Reading a Nanobody Interface One Side Chain at a Time

Our starting design is a 116-residue nanobody, modeled against a mostly helical surface of a heme biosynthesis enzyme from an unclassified Bacteroidota (possibly just one domain of it).

Target sequence: MSNSRFDKLLEMLEKQPDDLFLQYALAMEYLGLQQPDKAQTLLMQIIATDEHYVAAYYQLGLLLQGKDEAAAIAIFEKGMQEAQLKGDRKTVNEFRSALDELLY

Starting nanobody: QVQLQESGGGLVQPGGSLRLSCAASGDISSFLLLGWYRQSPGKQRELVATIDNSGTTLHVYSVKGRFTISRENAKNAWYLQMNSLKPEDTGVYYCHALGRRGTKSWGQGTQVTVSS

Here is the predicted structure of the unmutated complex.
Amino acid sequence: MSNSRFDKLLEMLEKQPDDLFLQYALAMEYLGLQQPDKAQTLLMQIIATDEHYVAAYYQLGLLLQGKDEAAAIAIFEKGMQEAQLKGDRKTVNEFRSALDELLY
Amino acid sequence: QVQLQESGGGLVQPGGSLRLSCAASGDISSFLLLGWYRQSPGKQRELVATIDNSGTTLHVYSVKGRFTISRENAKNAWYLQMNSLKPEDTGVYYCHALGRRGTKSWGQGTQVTVSS
Repeated sequence: MSNSRFDKLLEMLEKQPDDLFLQYALAMEYLGLQQPDKAQTLLMQIIATDEHYVAAYYQLGLLLQGKDEAAAIAIFEKGMQEAQLKGDRKTVNEFRSALDELLY
Repeated sequence: QVQLQESGGGLVQPGGSLRLSCAASGDISSFLLLGWYRQSPGKQRELVATIDNSGTTLHVYSVKGRFTISRENAKNAWYLQMNSLKPEDTGVYYCHALGRRGTKSWGQGTQVTVSS
């Protein structure tokens, strides 16, 4: 049980509660602790705060595709659009690949 | 298309409690995430708490242990129980919903004032 990083992130978020990178890092810690429901909710919270936070869309889509395929498709599509706006071709391709698996 | 309306705000002394309600005009089970935000004077709107369709909740650190978000799908409503209120909790509280396409819906806000 590696709770020291988790506890450190919570301590940092106490001082910087609006820091989205720290929130994203915490979501990844929840996945490592096998608490995907908390990771999913936090990722939804991140994109509700900043719709341009591209990494959150990808991880959220992966979590949703086994539960709510229609929502996963919509989230991947939005994430791809945000990556396109940033000119991030690698990330666009990751979203396209994820979408192709769900649509075809 | 779904309209959101807050209620339950008001003036309360420090240490007191309030319960905010958000009523939706449609089926709230269709949203990915329901939430409460607040805006203090001179500051940006900030997140307070969220709840998803599975009932998983997250609260920001400054309200954890004092505020509780909850939902009633049958009533198309969700709530924020606010206990141990502090002057720094003063602000306009907005209910918020994240749609399946990543779209945001907002209420019009309800004033919460914590003052002696």

Numbering runs sequentially along each chain, with no antibody scheme. All structures and effects here come from computational prediction and may not reflect real binding.

The nanobody sits across the target helix bearing T41, M44, Q45 and A48. Its L32 and L33 in CDR1 and L98 in CDR3 gather around the target's M44, while T50 and D52 in CDR2 hydrogen-bond to the target's Q45 and T41. Each round alters the best design so far, called the reference. Changed residues are always the binder's, and the residues they touch are the target's.

Round 1 makes L58F in CDR2, where leucine rests on T41, L42 and Q45, and R101Y in CDR3, where arginine grazes A74. Modeling suggests that the binder loses affinity. It has no reliable placement, so we cannot tell which aromatic ring is poorly accommodated.

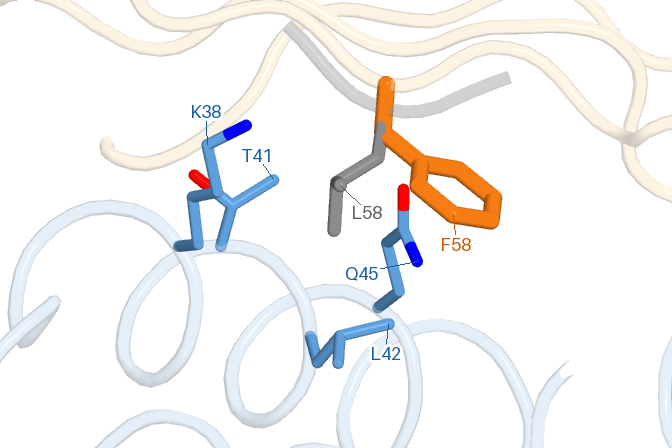
L58F near target K38, T41, L42 and Q45, with the old side chain gray, the new one orange and target residues blue. Throughout, dashed lines are the polar contacts of just the one model drawn; the description keeps to bonds found in a majority of the models.

Round 2 pairs L58F with L32Y, replacing a leucine that lies against M44 and I75. The pair is a predicted setback for binding. The pose is uncertain; perhaps two larger side chains do not fit the starting arrangement.

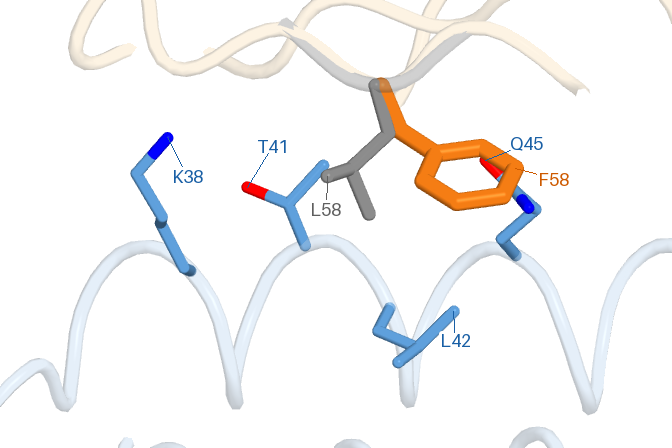
L58F overlaid on the reference pose, near target T41, L42 and Q45.

Round 3 combines L58F and R101Y with R100T, replacing a CDR3 arginine that forms a salt bridge with D68. The binder likely ranks below the reference. No dependable pose emerges. Threonine cannot keep that bridge, but the other two changes already fared poorly without R100T.

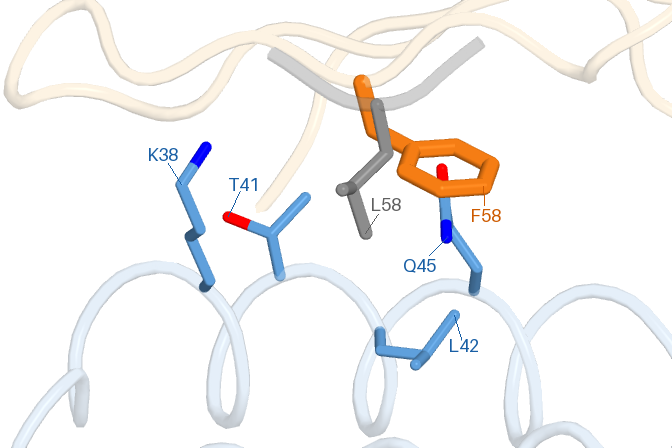
L58F beside target K38, T41, L42 and Q45.

Round 4 makes T50E and D52G in CDR2. T50 hydrogen-bonds to Q45, and D52 bonds to T41 and touches M44. Modeled affinity falls, and the placement is unclear. Glycine has no side chain to bond with, and glutamate may be too long for threonine's place.

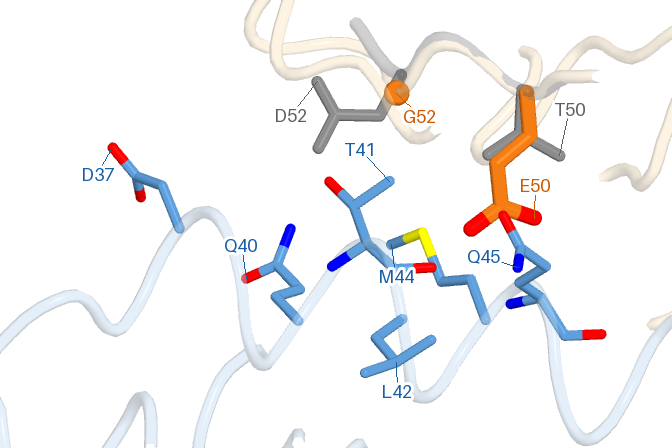
T50E and D52G overlaid on the reference pose, near target T41, M44 and Q45.

Round 5 alters the same bonding pair with T50N and D52E, and adds L33I where leucine contacts M44 and Q45. The set is expected to hurt binding. The model cannot settle on a pose. Each change preserves general character, so exact length and branching may matter here.

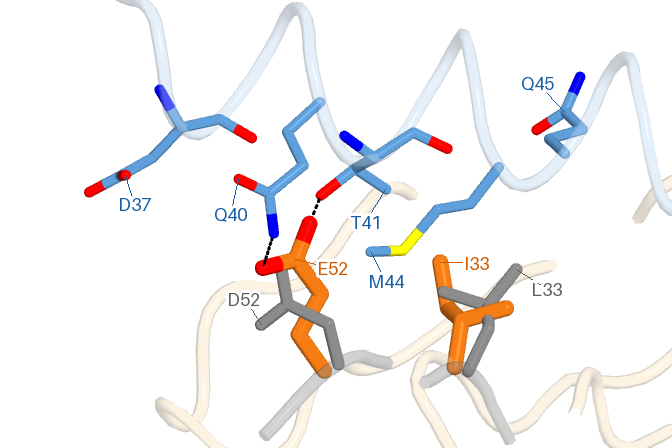
D52E and L33I near target T41, M44 and Q45.

Round 6 makes L33G, T56S and L58I. Both leucines touch Q45, and T56 in CDR2 brushes D37, K38 and T41. This variant is predicted to bind less well than the reference. Its pose is unresolved, though losing the whole side chain at binder position 33 plausibly leaves a gap over M44.

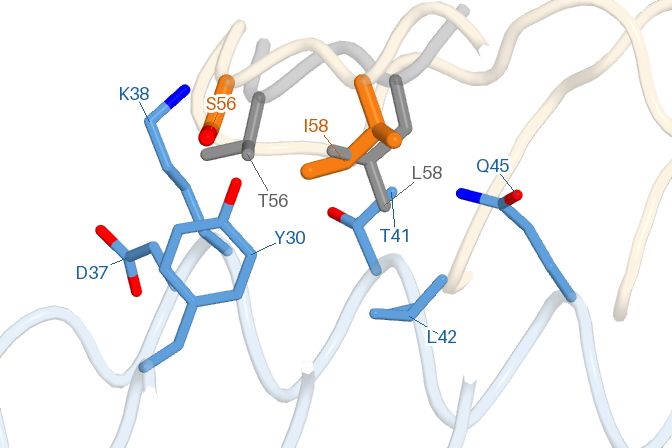
L58I and T56S near target D37, K38, T41 and Q45.

Round 7 returns to L32Y and L58F and adds K104R in CDR3, where lysine rests on A48 and hydrogen-bonds to its backbone. Modeling suggests a gain in affinity, and this becomes the reference.

The pose shifts. R104 bonds to the backbones of I47 and A48 and forms a salt bridge with E51. Y32 lies on M44 and L64, and F58 on P17 and Q45. In the framework, the binder's Y37 bonds to the target's A48 backbone, and its E46 is no longer close to the like-charged target D18. Only K104R separates this design from round 2, so arginine makes the difference in this background. Its guanidinium group can donate several hydrogen bonds at once, which probably suits the exposed carbonyls at the helix end.

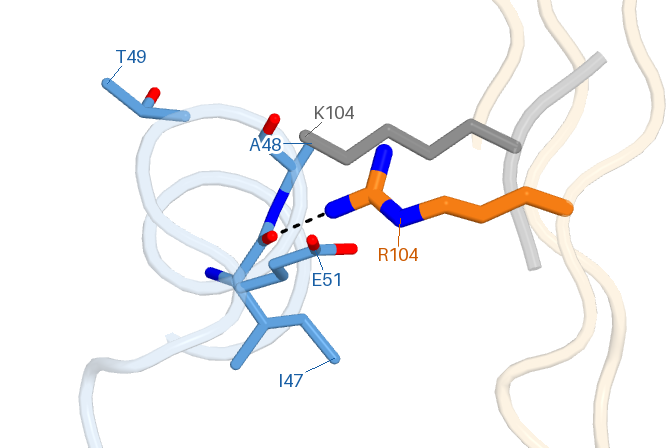
K104R near target I47, A48, T49 and E51.

Round 8 keeps R104 and makes Y32L and F58I, removing the rings that meet M44 and L64, and P17 and Q45. The pair is a predicted setback. The binder shifts toward its old contacts: L32 meets M44 and I75, I58 meets T41, L42 and Q45, and binder E46 again nears target D18. Apparently the newer pose needs at least one ring as well as the arginine.

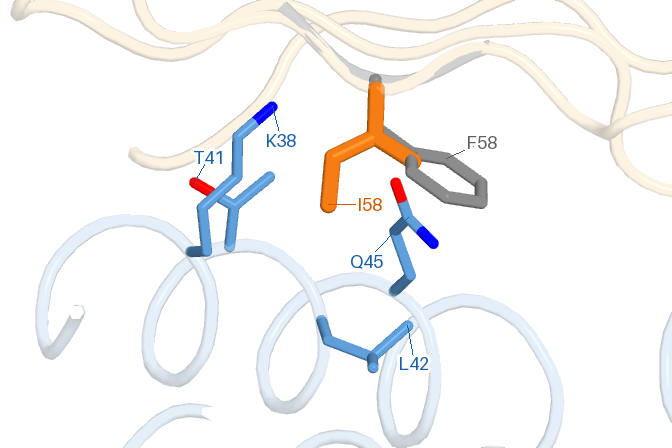
F58I near target T41, L42 and Q45, with the earlier binder overlaid on the new pose.

Round 9 makes Y32F, at the tyrosine on M44 and L64, and R104M, at the arginine holding I47, A48 and E51. The binder likely ranks far below the reference, with no trustworthy pose. Methionine offers length without charge or hydrogen-bond donors, a plausible cause, although the missing tyrosine hydroxyl may contribute.

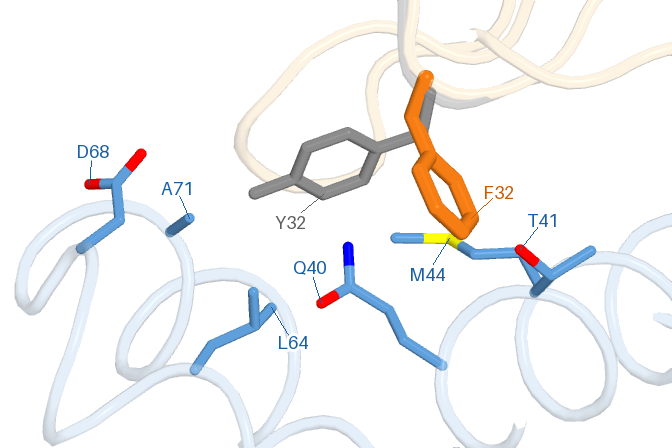
Y32F overlaid on the reference pose, near target M44 and L64.

Round 10 replaces the same arginine through R104N and adds L98I, where leucine contacts M44 and I47. Predicted affinity drops sharply, and the placement is uncertain. Asparagine is short and cannot form a salt bridge with E51, while isoleucine's branching may disturb the neighboring fit.

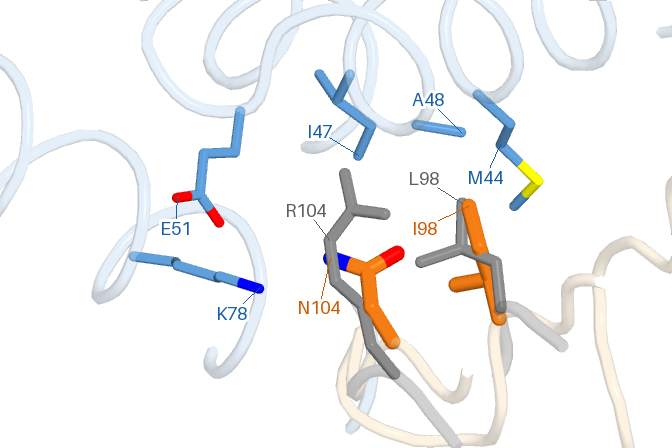
R104N and L98I near target M44, I47, A48 and E51.

Round 11 makes Y32Q and L33Q, both at residues covering M44, and G102D, where a CDR3 glycine skims I75 and K78. These changes are a large predicted setback. No clear pose results. Two polar amides probably make poor cover for methionine, and aspartate may constrain the loop.

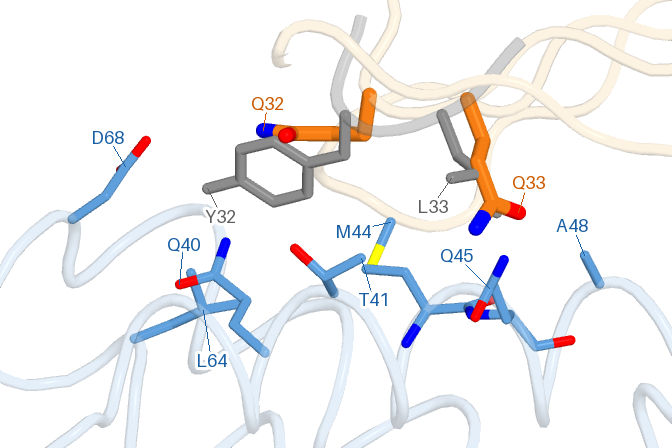
Y32Q and L33Q near target T41, M44, Q45 and L64.

Round 12 makes L33F, over M44 and Q45, and R100K, where arginine now only brushes D68, A71 and I75. The variant likely ranks well below the reference and cannot be placed reliably. Lysine keeps the charge at a marginal contact, so crowding by phenylalanine is the more natural suspect.

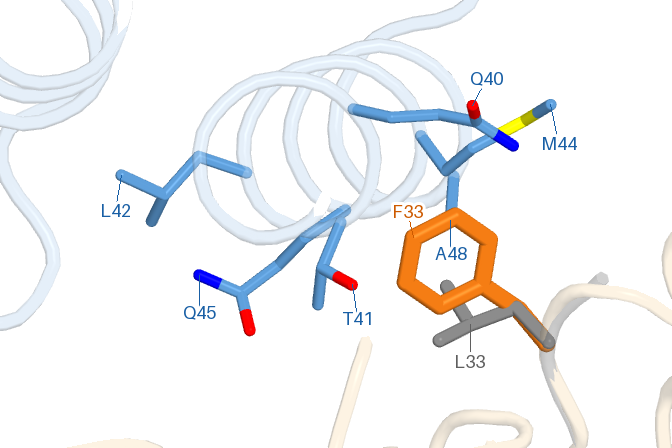
L33F overlaid on the reference pose, near target T41, M44 and Q45.

Round 13 combines L33F with R104N, altering both the cover on M44 and the bridge to E51. Modeling suggests a large loss of affinity, again with an unresolved pose. Each change has appeared in another weak variant, but never alone, so we cannot divide the cost.

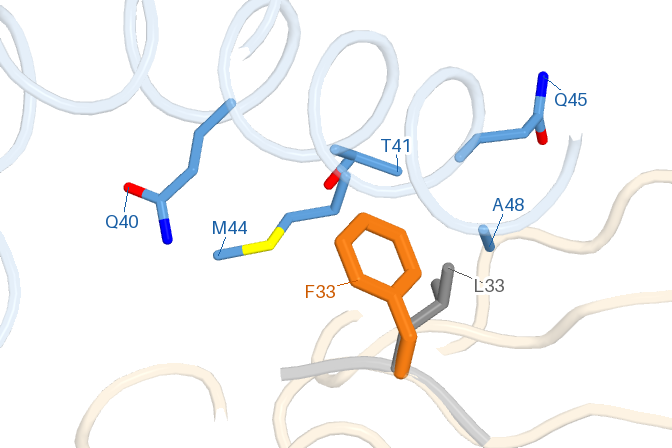
L33F overlaid on the reference pose, beside target M44, Q45 and A48.

Round 14 makes R100T and R101Y, where the first arginine grazes D68, A71 and I75 and the second rests on A74. The pair is a predicted improvement and is carried forward.

Y101 lies across A70, A71 and A74, whose small methyl groups offer a good surface for a ring, while T100 makes only light contacts. Binder Y32 leaves target L64, meets Q40, and hydrogen-bonds to T41 and the D37 backbone. Recall that both changes were in round 3. They may suit the shifted pose, where R100 no longer has a salt bridge to lose.

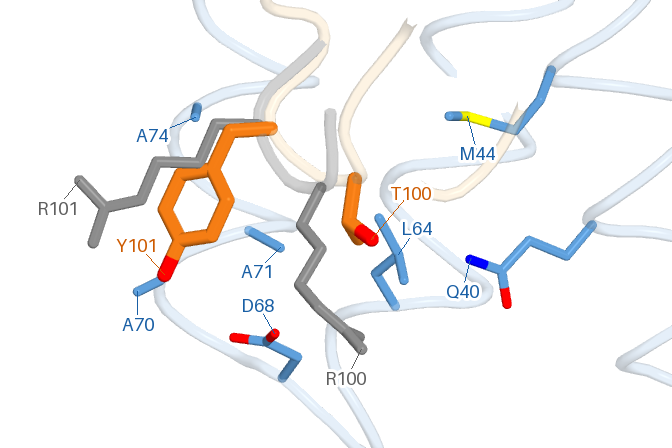
R101Y and R100T near target D68, A70, A71 and A74.

Round 15 makes L34D in CDR1, which has no steady target contact, and G99R in CDR3, which just reaches M44. The binder likely ranks above the reference and replaces it. D34 still has no steady partner, R99 only grazes M44, and binder Y32 loses its bond to the target's D37 backbone. The contacts do not explain this gain.

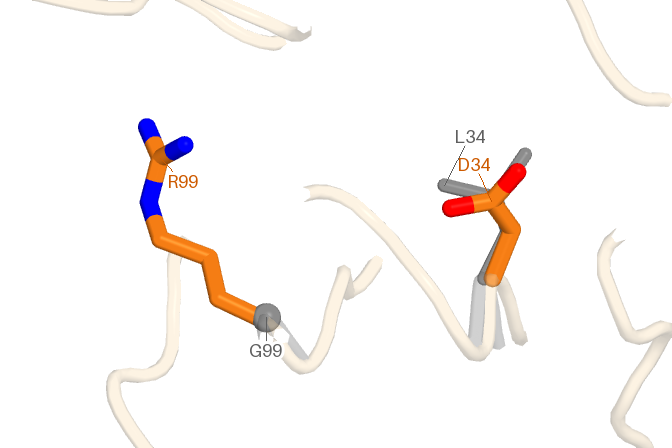
G99R and L34D, with no target residue close enough to be drawn.

Round 16 makes L98N, where leucine now lies on M44 and A48, and Y101W, where tyrosine rests on A71. Modeled affinity falls steeply, and the pose is uncertain. Asparagine may be too polar for this hydrophobic patch, or tryptophan too bulky for its site.

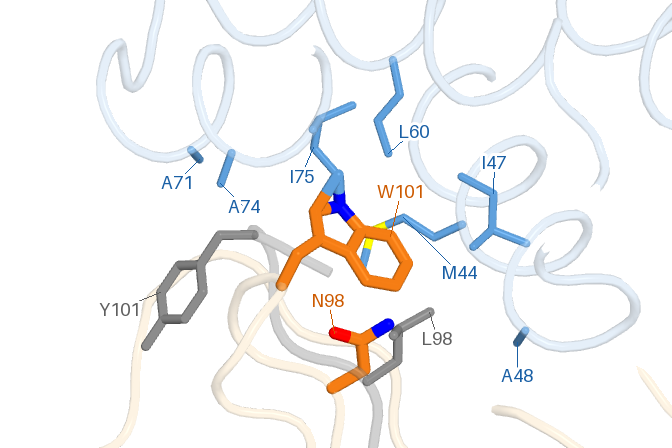
Y101W and L98N near target M44, A48, A71 and A74.

Round 17 makes L33N, at the leucine on M44 and Q45, and R99L, at the arginine skimming M44. The pair is expected to hurt binding badly. There is no dependable pose, but asparagine plausibly weakens the nonpolar cover on M44.

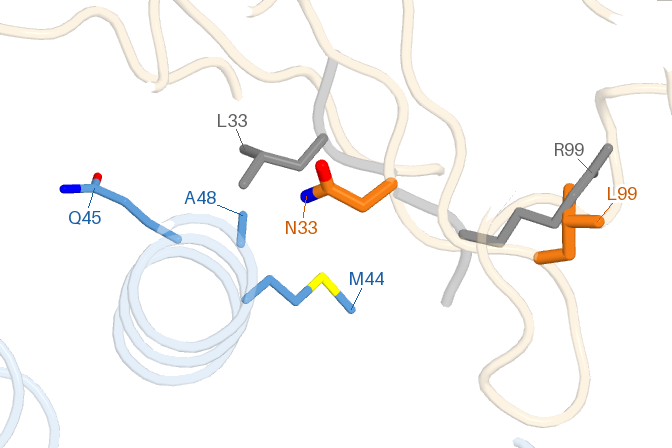
L33N and R99L near target M44, Q45 and A48.

Round 18 makes Y32L and R104A. The tyrosine contacts Q40 and M44 and bonds to T41, while the arginine holds the I47 backbone and E51. The binder likely ranks far below the reference. Its placement is unclear, perhaps because neither new side chain can hydrogen-bond.

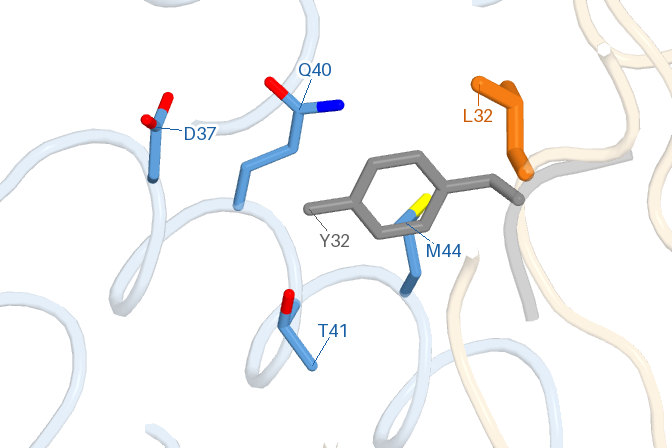
Y32L near target D37, Q40, T41 and M44.

Round 19 makes L33W and R99W, where leucine rests on M44 and Q45 and arginine lightly touches M44. Modeling suggests a large loss of affinity, with no settled pose. Two bulky indole rings may overcrowd this face of the helix.

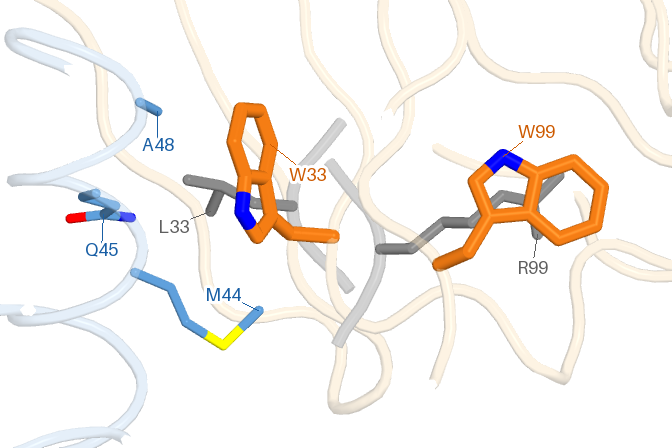
L33W and R99W near target M44, Q45 and A48.

The best design is that of round 15, carrying L32Y, L34D, L58F, G99R, R100T, R101Y and K104R. It is predicted to bind far better than the start, with a confidently modeled interface.

Final nanobody: QVQLQESGGGLVQPGGSLRLSCAASGDISSFYLDGWYRQSPGKQRELVATIDNSGTTFHVYSVKGRFTISRENAKNAWYLQMNSLKPEDTGVYYCHALRTYGTRSWGQGTQVTVSS

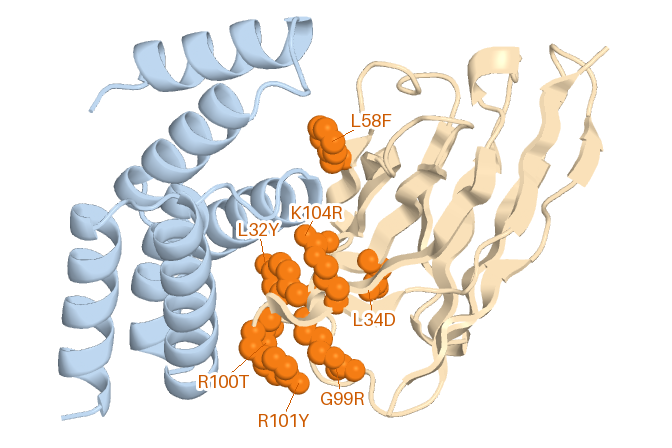
The final complex, with the target pale blue, the binder pale orange and the changed side chains as orange spheres.

The predictions favor covering the target's M44 with leucines at binder positions 33 and 98, and with a tyrosine at 32 that also bonds to T41. They favor short polar residues, binder T50 and D52, facing the target's Q45 and T41, and arginine at 104 to hold the I47 backbone and E51. At the edges, binder F58 suits target P17 and Q45, and binder Y101 suits target A71. The framework helps too, with its Y37, Y61 and K64 engaging the target's A48, D18 and E14. Binder D34 and R99 are favored as a pair, for reasons unknown.

The predictions argue against polar swaps around the target's M44, uncharged replacements for binder R104, and replacing binder L33, whether with something smaller, larger or differently branched. Since changes always came in groups, these patterns are firmer than the verdict on any single residue.